# Pairing a strand and a helix with an exposed tryptophan on a Listeria protein

A tryptophan standing out from the edge of a β-strand is an inviting thing to bind: broad, flat, mostly greasy, yet able to form a hydrogen bond. One sits at the centre of this site on the IrrE N-terminal-like domain-containing protein from Listeria. The binder is a small designed protein that lays its first strand along the target's strand and packs its first helix beside it.

The target sequence, possibly one domain of the full protein: MWVKKEVADLINKHGTNEPVELCDILGILLISWDMHEDMNGIYKYLRRNKLIYYNNRLPEHRVRFVIAHELAHAILHPNSNAAYLRNTSWTMLSKAEKQAHEFATYLLIHGINRSDYETKKNLLRAIGIPMEMERFI

The starting binder: KRFIRINIIQNSSVDDSILFPLVDYLVQALAKGKFDKEFIKSLEDFVDEYEDLKFDLDIDVYIADEGKDKLSVKRNIKNAKEFLDFVKEFNKQ

In silico complex, binder last:
């Protein structure tokens, strides 16, 4: 899967899978905003600047996934704007949003020994990845 | 290299989507560093679009340059003029 390869290449190049550290390395600007409850985050490309807005009302473990999701847009869809909305069903998601979910999941589970967890759901819960991402692991 | 963090709290009831362009401009200004005449004109033209809008934002900007002093600036911004003045604080000489 090409998304998984892109994640592996990114981590190998920069030596980290932490979304905030990658943003710092790549010059991506992080904006914390107490957004409306329907919105998780936004990726914007504006005058050659890559911007990630994330909803600071979310629990910290969820914010980490949101930043990873928006980082995916910075890597995979760099010239497009994108919004990550809460409670969107899988079938309603665009291809780009599905790819961003996939990217974020692979990024955050990188280097995790899956045998350390009894179930896939336990792994997702421990790392702070939404349960809907079980489809990728 | 440069690390920038921005934290926004809205204390008013304006739709966030109306206010995002303000923060977009702040980010552009921070990335630019030194403002040329073209950028200053675009900022002033943009702020005119917000002339009558009342809002209330707490904006915290944290900047850390590798090998340089850290800068932390916190402001409460309630209108376009205050926003313009705030953005201009970041113009490097």
């Amino acid at each position: 899967m090409w998304v998984k390869k892109e994640v592996a290449d990114l981590i190998n190049k920069h030596g980290t899978n932490e979304p905030v550290e990658l943003c710092d390395i790549l010059g991506i600007l992080l904006i914390s905003w107490d957004m409306h409850e329907d919105m998780n985050g936004i990726y914007k490309y504006l005058r050659r600047n890559k911007l990630i807005y994330y909803n600071n009302r979310l629990p910290e473990h969820r914010v980490r996934f949101v930043i990873a999701h928006e980082l995916a847009h910075a890597i995979l869809h760099p010239n497009s704007n994108a919004a990550y909305l809460r409670n969107t069903s899988w079938t309603m998601l665009s291809k780009a949003e599905k790819q961003a979910h996939e990217f974020a999941t692979y990024l955050l589970i990188h280097g995790i020994n899956r045998s350390d967890y009894e179930t896939k759901k336990n792994l997702l819960r421990a790392i702070g990845i939404p349960m809907e991402m079980e489809r990728f692991i | 290299k440069r690390f920038i963090r921005i934290n926004i709290i809205q204390n008013s009831s304006v739709d966030d989507s109306i206010l995002f362009p303000l923060v977009d401009y702040l980010v552009q200004a921070l990335a630019k560093g030194k403002f040329d005449k073209e950028f200053i004109k675009s900022l002033e033209d943009f702020v005119d679009e917000y002339e009558d809008l009342k809002f209330d934002l707490d904006i915290d900007v944290y900047i850390a340059d590798e090998g340089k002093d850290k800068l932390s600036v916190k402001r409460n911004i309630k209108n376009a003029k205050e926003f313009l003045d705030f953005v201009k604080e970041f113009n490097k000489q």

The tryptophan is the target's W33. Around it lie greasy residues (L29, I31, I42, L51), the tyrosine Y53, acidic D24 and D34, and basic K44 and R47. In the starting model, binder residues I8, D16, L19, F20 and V23 all touch W33.

Everything here is computed, not measured: structures come from a prediction model, and each effect from comparing its interface scores. Whether any of these designs binds is unknown. Each mutant is compared with the reference, the best design so far, and replaces it only if superior.

1. What if two neighbours on the binder's first strand change together, N7->D and I8->V? The mutant is far inferior by the score, and the reference stays. In the reference, N7 hydrogen-bonds to the target's S32 and N56, while I8 packs against W33 and pairs with the target strand through its backbone. The mutant has no reliable predicted placement, so there are no new contacts to read. The added negative charge at position 7 may hurt, but the pair cannot be separated.

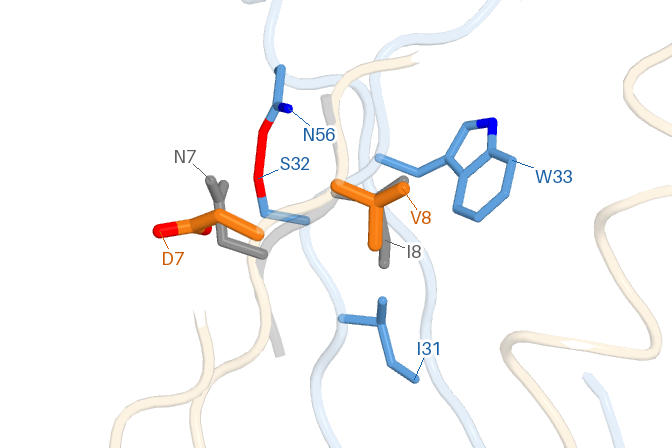
Close-up of N7->D and I8->V, with the old side chains in gray, the new ones in orange and target residues I31, S32, W33 and N56 in blue. Here and below, any dashes link polar atoms that lie close in one sampled model; the description keeps to bonds found in a majority of the models.

2. Can the strand's arginine lose its charge, R5->Q, while the helix takes a longer side chain, V23->M? Predicted affinity is much lower, so the reference is unchanged. R5 forms a salt bridge with the target's D24, and V23 packs on W33 and Y53. Glutamine is polar but uncharged and cannot replace that salt bridge, a plausible part of the loss. The model again finds no dependable pose, and the role of V23->M stays open.

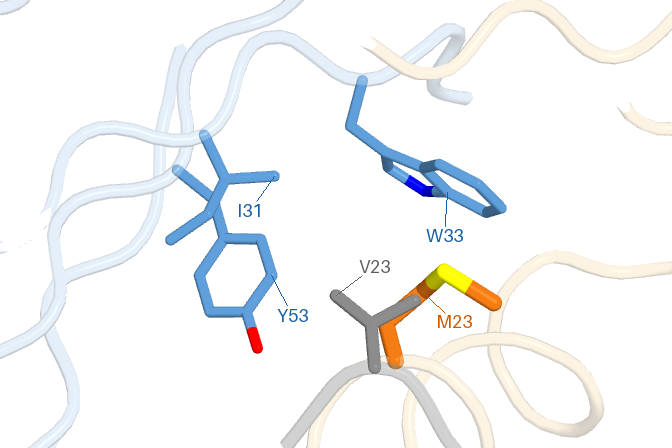
Close-up of V23->M beside target residues I31, W33 and Y53.

3. What does a greasy residue do in the arginine's place, R5->I, when helix residue D16 also becomes its uncharged relative, D16->N? By the score this mutant is far inferior, and it is set aside. R5 pairs with the target's D24; D16 hydrogen-bonds to W33 and to the backbone of H36. Both replacements remove a charge, which may be the trouble, but without a trustworthy pose the blame cannot be divided.

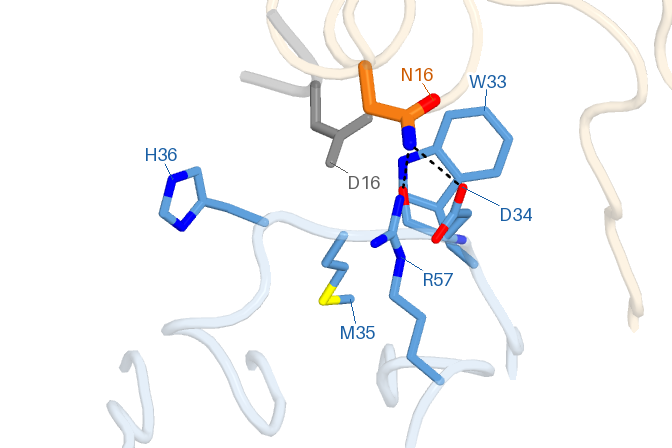
Close-up of D16->N near target residues W33, D34, M35 and H36.

4. And if D16, near the start of the first helix, is replaced alone by a greasy residue, D16->V? The mutant is inferior, and the reference holds. Valine still packs on W33, but the hydrogen bonds to W33 and to the backbone of H36 are gone. Further along the helix, the binder's D24 also loses its packing on the target's K44 and a backbone hydrogen bond to Y53. The likely reason is that valine offers grease where a polar partner was in use.

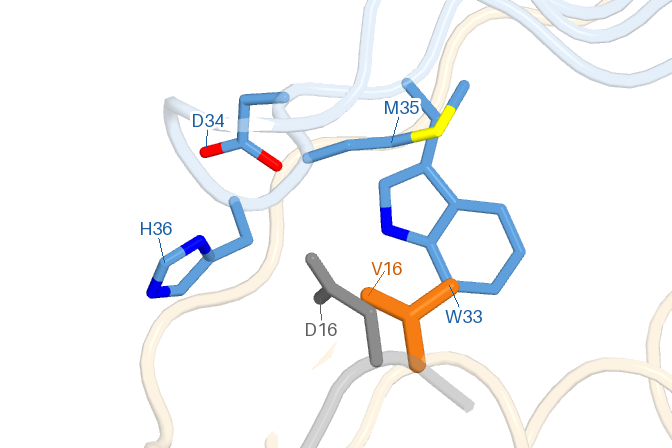
Close-up of D16->V near target residues W33, D34, M35 and H36.

5. Could a lysine serve better at the end of the strand, I9->K, together with K32->N on the helix? Predicted affinity is higher, and this mutant becomes the reference. I9 rested its greasy side chain against the acidic D34 of the target; K9 stays there and adds a salt bridge. N32 makes only a glancing contact with the target's N49, and Q28 loses its hydrogen bond to R47. Opposite charges meeting at D34 fit the gain, though K32->N may contribute too.

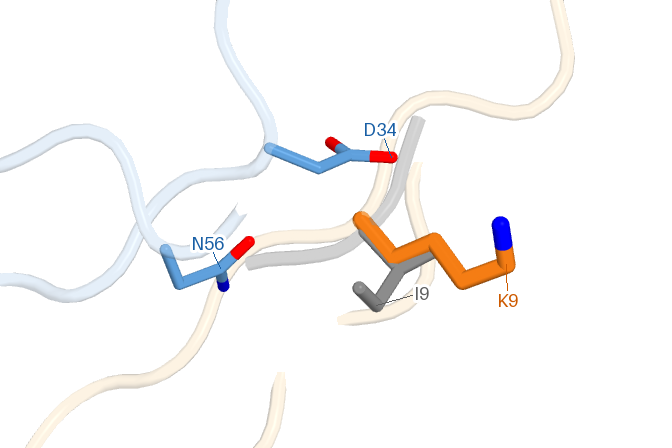
Close-up of I9->K near target residues D34 and N56.

6. Does a smaller greasy residue suit the start of the strand, F3->L, with D16->N on the helix? This mutant is inferior by the score, and the reference keeps its place. L3 rests on the target's D24 much as F3 did. N16 still packs on W33 but loses the hydrogen bonds to W33 and to the backbone of H36. That loss is the clearer candidate, since asparagine lacks aspartate's charge, but the two replacements were not tested apart.

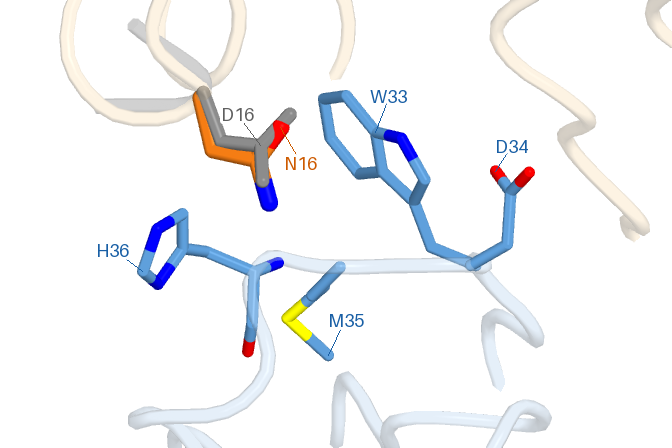
Close-up of D16->N near target residues W33, D34, M35 and H36.

7. With the target's K44 nearby, might an acid do well in the middle of the helix, F20->E? Predicted affinity is lower, and the reference stays. E20 does gain a salt bridge with K44 and still touches W33. It gives up the aromatic ring's contacts with M39, I42 and Y53, and D16 loses its hydrogen bond to W33. A charged side chain is probably a poor substitute for a large aromatic one in this greasy pocket, even with a new ionic partner.

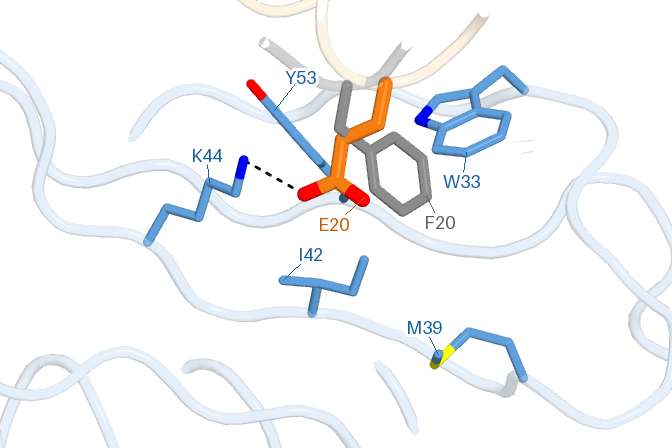
Close-up of F20->E near target residues W33, M39, I42, K44 and Y53.

8. What about the margins: K1->Q at the very front of the chain and D36->L in the loop after the first helix? The mutant is far inferior, and nothing is carried forward. The contacts explain little of so large a drop. Residue 1 only grazes the target's D24 before and after, while D36 loses a slight contact with R47. Swapping an acid for a greasy residue near a basic one could be unfavourable, but the pair leaves this unproven.

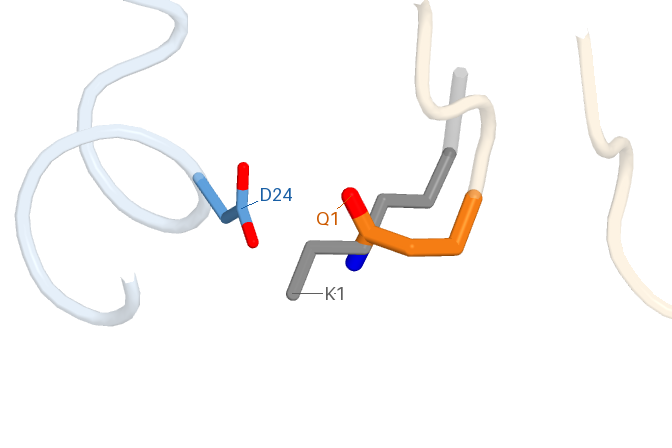
Close-up of K1->Q near target residue D24.

9. Is the lysine at the front needed at all, K1->N? The score is about the same, so the reference is kept. K1's faint contact with the target's D24 disappears with no visible cost. A loose contact at the end of a chain probably contributes little. This does not settle the previous mutant, because glutamine was never tried there alone.

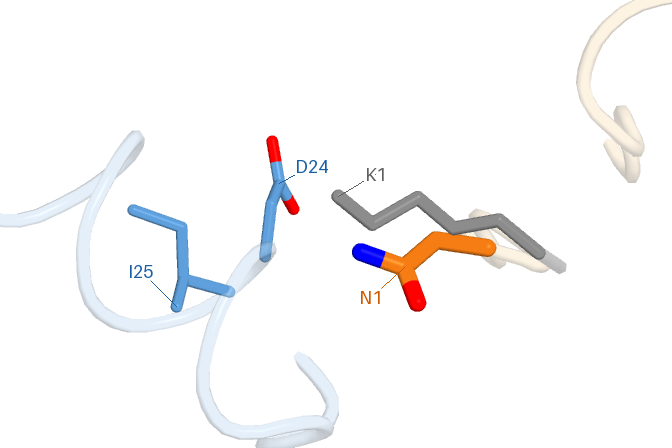
Close-up of K1->N near target residues D24 and I25.

10. What if the charge at position 5 is reversed, R5->E? Predicted affinity is much lower, and the reference stands. The salt bridge with the target's D24 is lost, E5 finds no lasting contact of its own, and neighbouring F3 comes away from D24 as well. Two negative charges facing each other should repel, and with this single replacement the loss belongs to position 5.

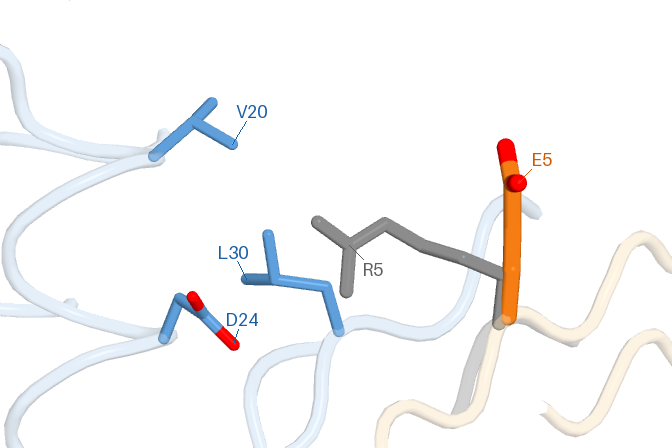
Close-up of R5->E near target residues V20, D24 and L30.

11. Can the helix do with less bulk where it faces the target's greasy strands, V27->A? It can: the mutant is superior by the score and becomes the reference. V27 packed on L29, I31 and L51; A27 keeps only L51. Meanwhile the binder's I6 gains a backbone hydrogen bond with L30. Losing greasy contact does not by itself explain a gain. Perhaps the smaller side chain lets helix and strand settle more comfortably.

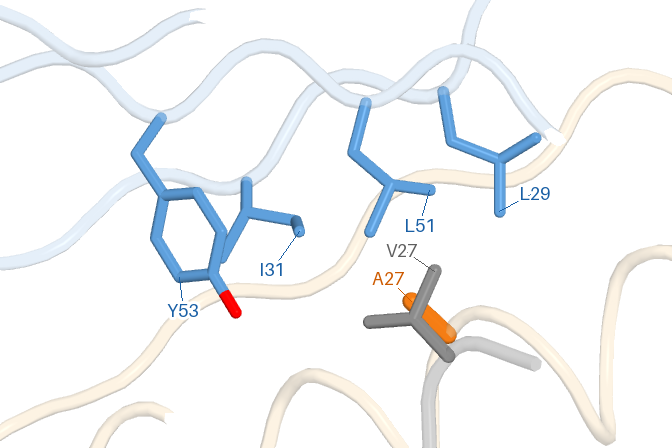
Close-up of V27->A near target residues L29, I31, L51 and Y53.

12. Would a proline be tolerated near the start of the helix, D16->P? The mutant is inferior, and the reference remains. P16 still packs on W33, and F20 picks up a contact with M35, but the hydrogen bonds to W33 and to the backbone of H36 vanish. Proline's side chain has no polar group to replace them, which is the simplest reading.

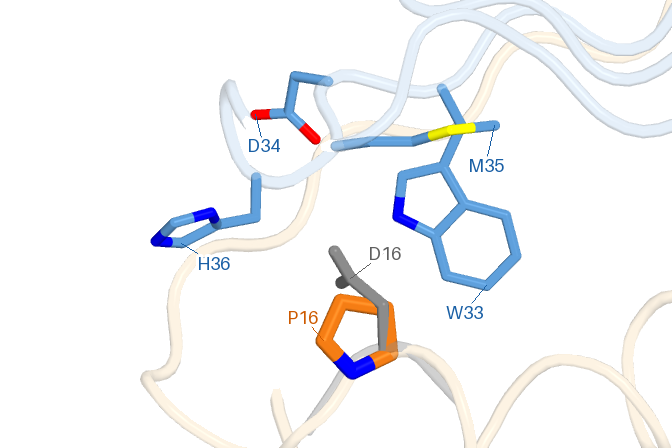
Close-up of D16->P near target residues W33, D34, M35 and H36.

13. Does a greasy residue help on the second helix, E38->M? It makes no clear difference by the score, so the reference is retained. Neither E38 nor M38 has a steady contact with the target. With nothing to touch, the side chain's character probably matters little here.

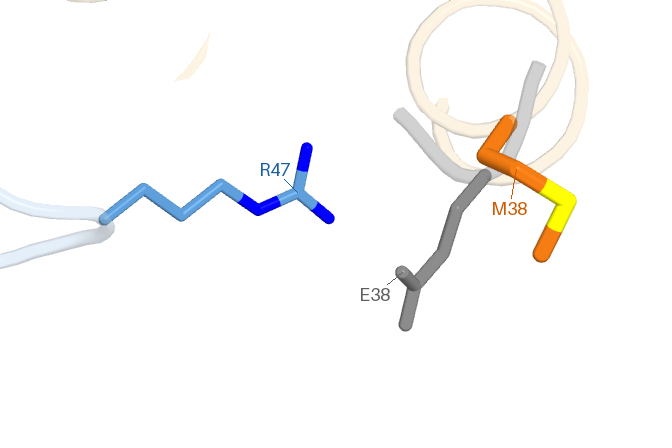
Close-up of E38->M near target residue R47.

14. How do two polar swaps on the strand fare, N7->S and Q10->H? Predicted affinity is much lower, and the reference is unchanged. The shorter S7 only brushes S32 and N56, where N7 held hydrogen bonds. H10 does reach the backbone of the target's D34, but I8 loses its backbone pairing there and D16 its packing on W33. Serine's smaller size may explain the weaker hold at position 7, though the histidine may share the blame.

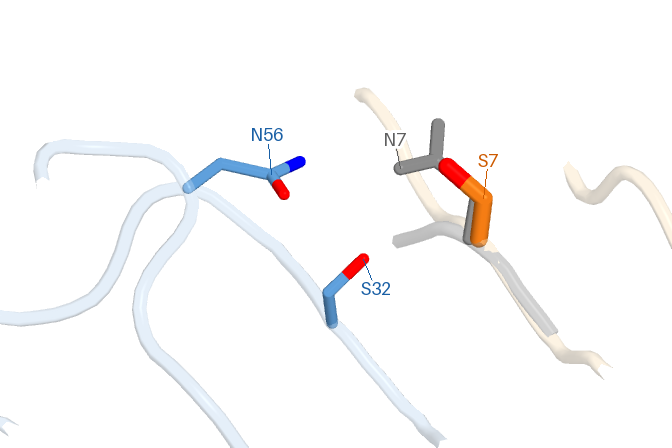
Close-up of N7->S near target residues S32 and N56.

15. Does leucine manage at position 5, R5->L, alongside N32->T on the helix? This mutant is far inferior, and the reference stays. L5 still packs on the target's L30, but it cannot form the salt bridge with D24. At the strand's other end, K9 loses its salt bridge with D34. T32 touches N49 as lightly as N32 did, so the missing positive charge at position 5 is the likelier cause, without being isolated.

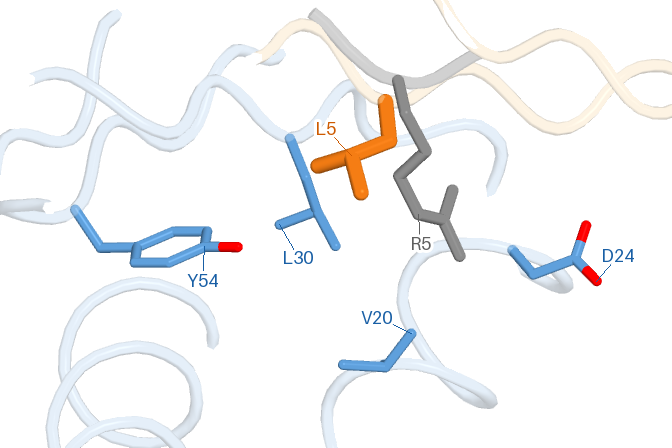
Close-up of R5->L near target residues V20, D24, L30 and Y54.

16. What if both ends of the strand gain positive charge, F3->R and Q10->K? Predicted affinity is higher, and this mutant becomes the reference. R3 keeps F3's place against the target's D24 and adds a salt bridge. K10 packs on D34 and hydrogen-bonds to its backbone through the side chain. R2 and I4 gain backbone pairing with the target strand, while N7 loses its contact with N56. Basic residues meeting acidic ones probably help, but the two share the credit.

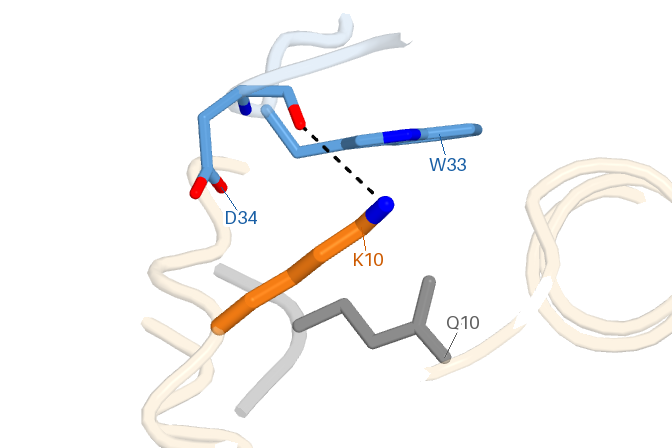
Close-up of Q10->K near target residues W33 and D34.

17. Would a larger aromatic residue grip W33 better, I8->F? The mutant is far inferior by the score, and the reference stays. F8 keeps W33 and the backbone pairing with S32, and even adds I31. However, D16 and F20 lose M35, and the binder's D24 loses its packing on K44. The extra bulk on the strand may disturb how the helix sits.

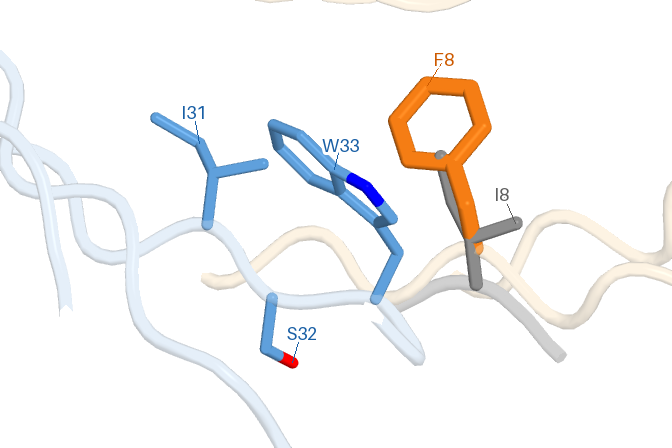
Close-up of I8->F near target residues I31, S32 and W33.

18. Can the helix be trimmed at a second point, V23->A, with K1->R at the front? Predicted affinity is much lower, and the reference is kept. A23 still touches W33 and Y53, and R1 adds D24 to its contact with I25. Yet R2 and I4 lose their backbone pairing with the target strand. Alanine's smaller size may fill the space beside W33 less well, but the listed contacts do not fully explain the drop.

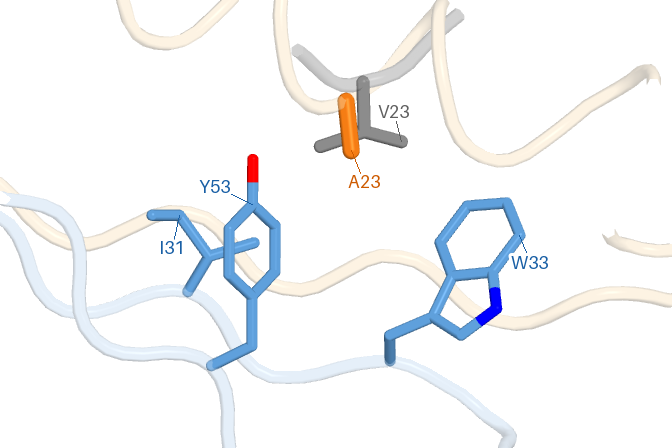
Close-up of V23->A near target residues I31, W33 and Y53.

The best design overall is therefore the mutant that brought in F3->R and Q10->K, on top of I9->K, K32->N and V27->A. It is far superior to the starting binder by the score, with a confidently predicted interface.

The final binder: KRRIRINIKKNSSVDDSILFPLVDYLAQALANGKFDKEFIKSLEDFVDEYEDLKFDLDIDVYIADEGKDKLSVKRNIKNAKEFLDFVKEFNKQ

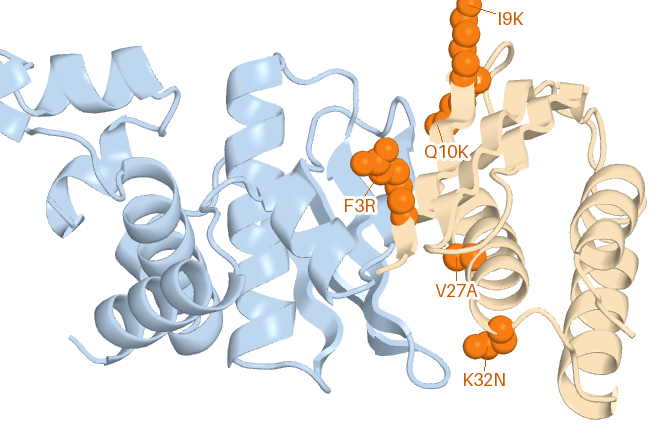
The whole final complex, with the target in pale blue, the binder in pale orange and the side chains that differ from the start as orange spheres.

What does this target want from a binder? The predictions favor a strand with positive charge at its ends. Position 5 is the firmest case: glutamine, isoleucine, leucine and glutamate all fare much worse than arginine, which pairs with the target's D24. Arginine at 3 and lysine at 9 and 10 arrived in superior mutants, but always with a partner; in the final model it is K10, not K9, that holds D34.

Around W33, the predictions favor a mid-sized greasy residue at 8, where phenylalanine is too much, and a large aromatic at 20, where an acid falls short. Position 16 calls for aspartate, since valine and proline each cost predicted affinity and asparagine appears only in inferior pairs. Alanine suits position 27, but that does not license trimming everywhere: changes at 23 appear only in much poorer pairs. Asparagine at 7 also looks worth keeping, with the same caution about pairs.

The things to avoid are an acid facing the target's D24, grease in place of D16's hydrogen bonds, and extra bulk on the strand beside W33. Positions 1 and 38 look more forgiving, as K1->N and E38->M changed little.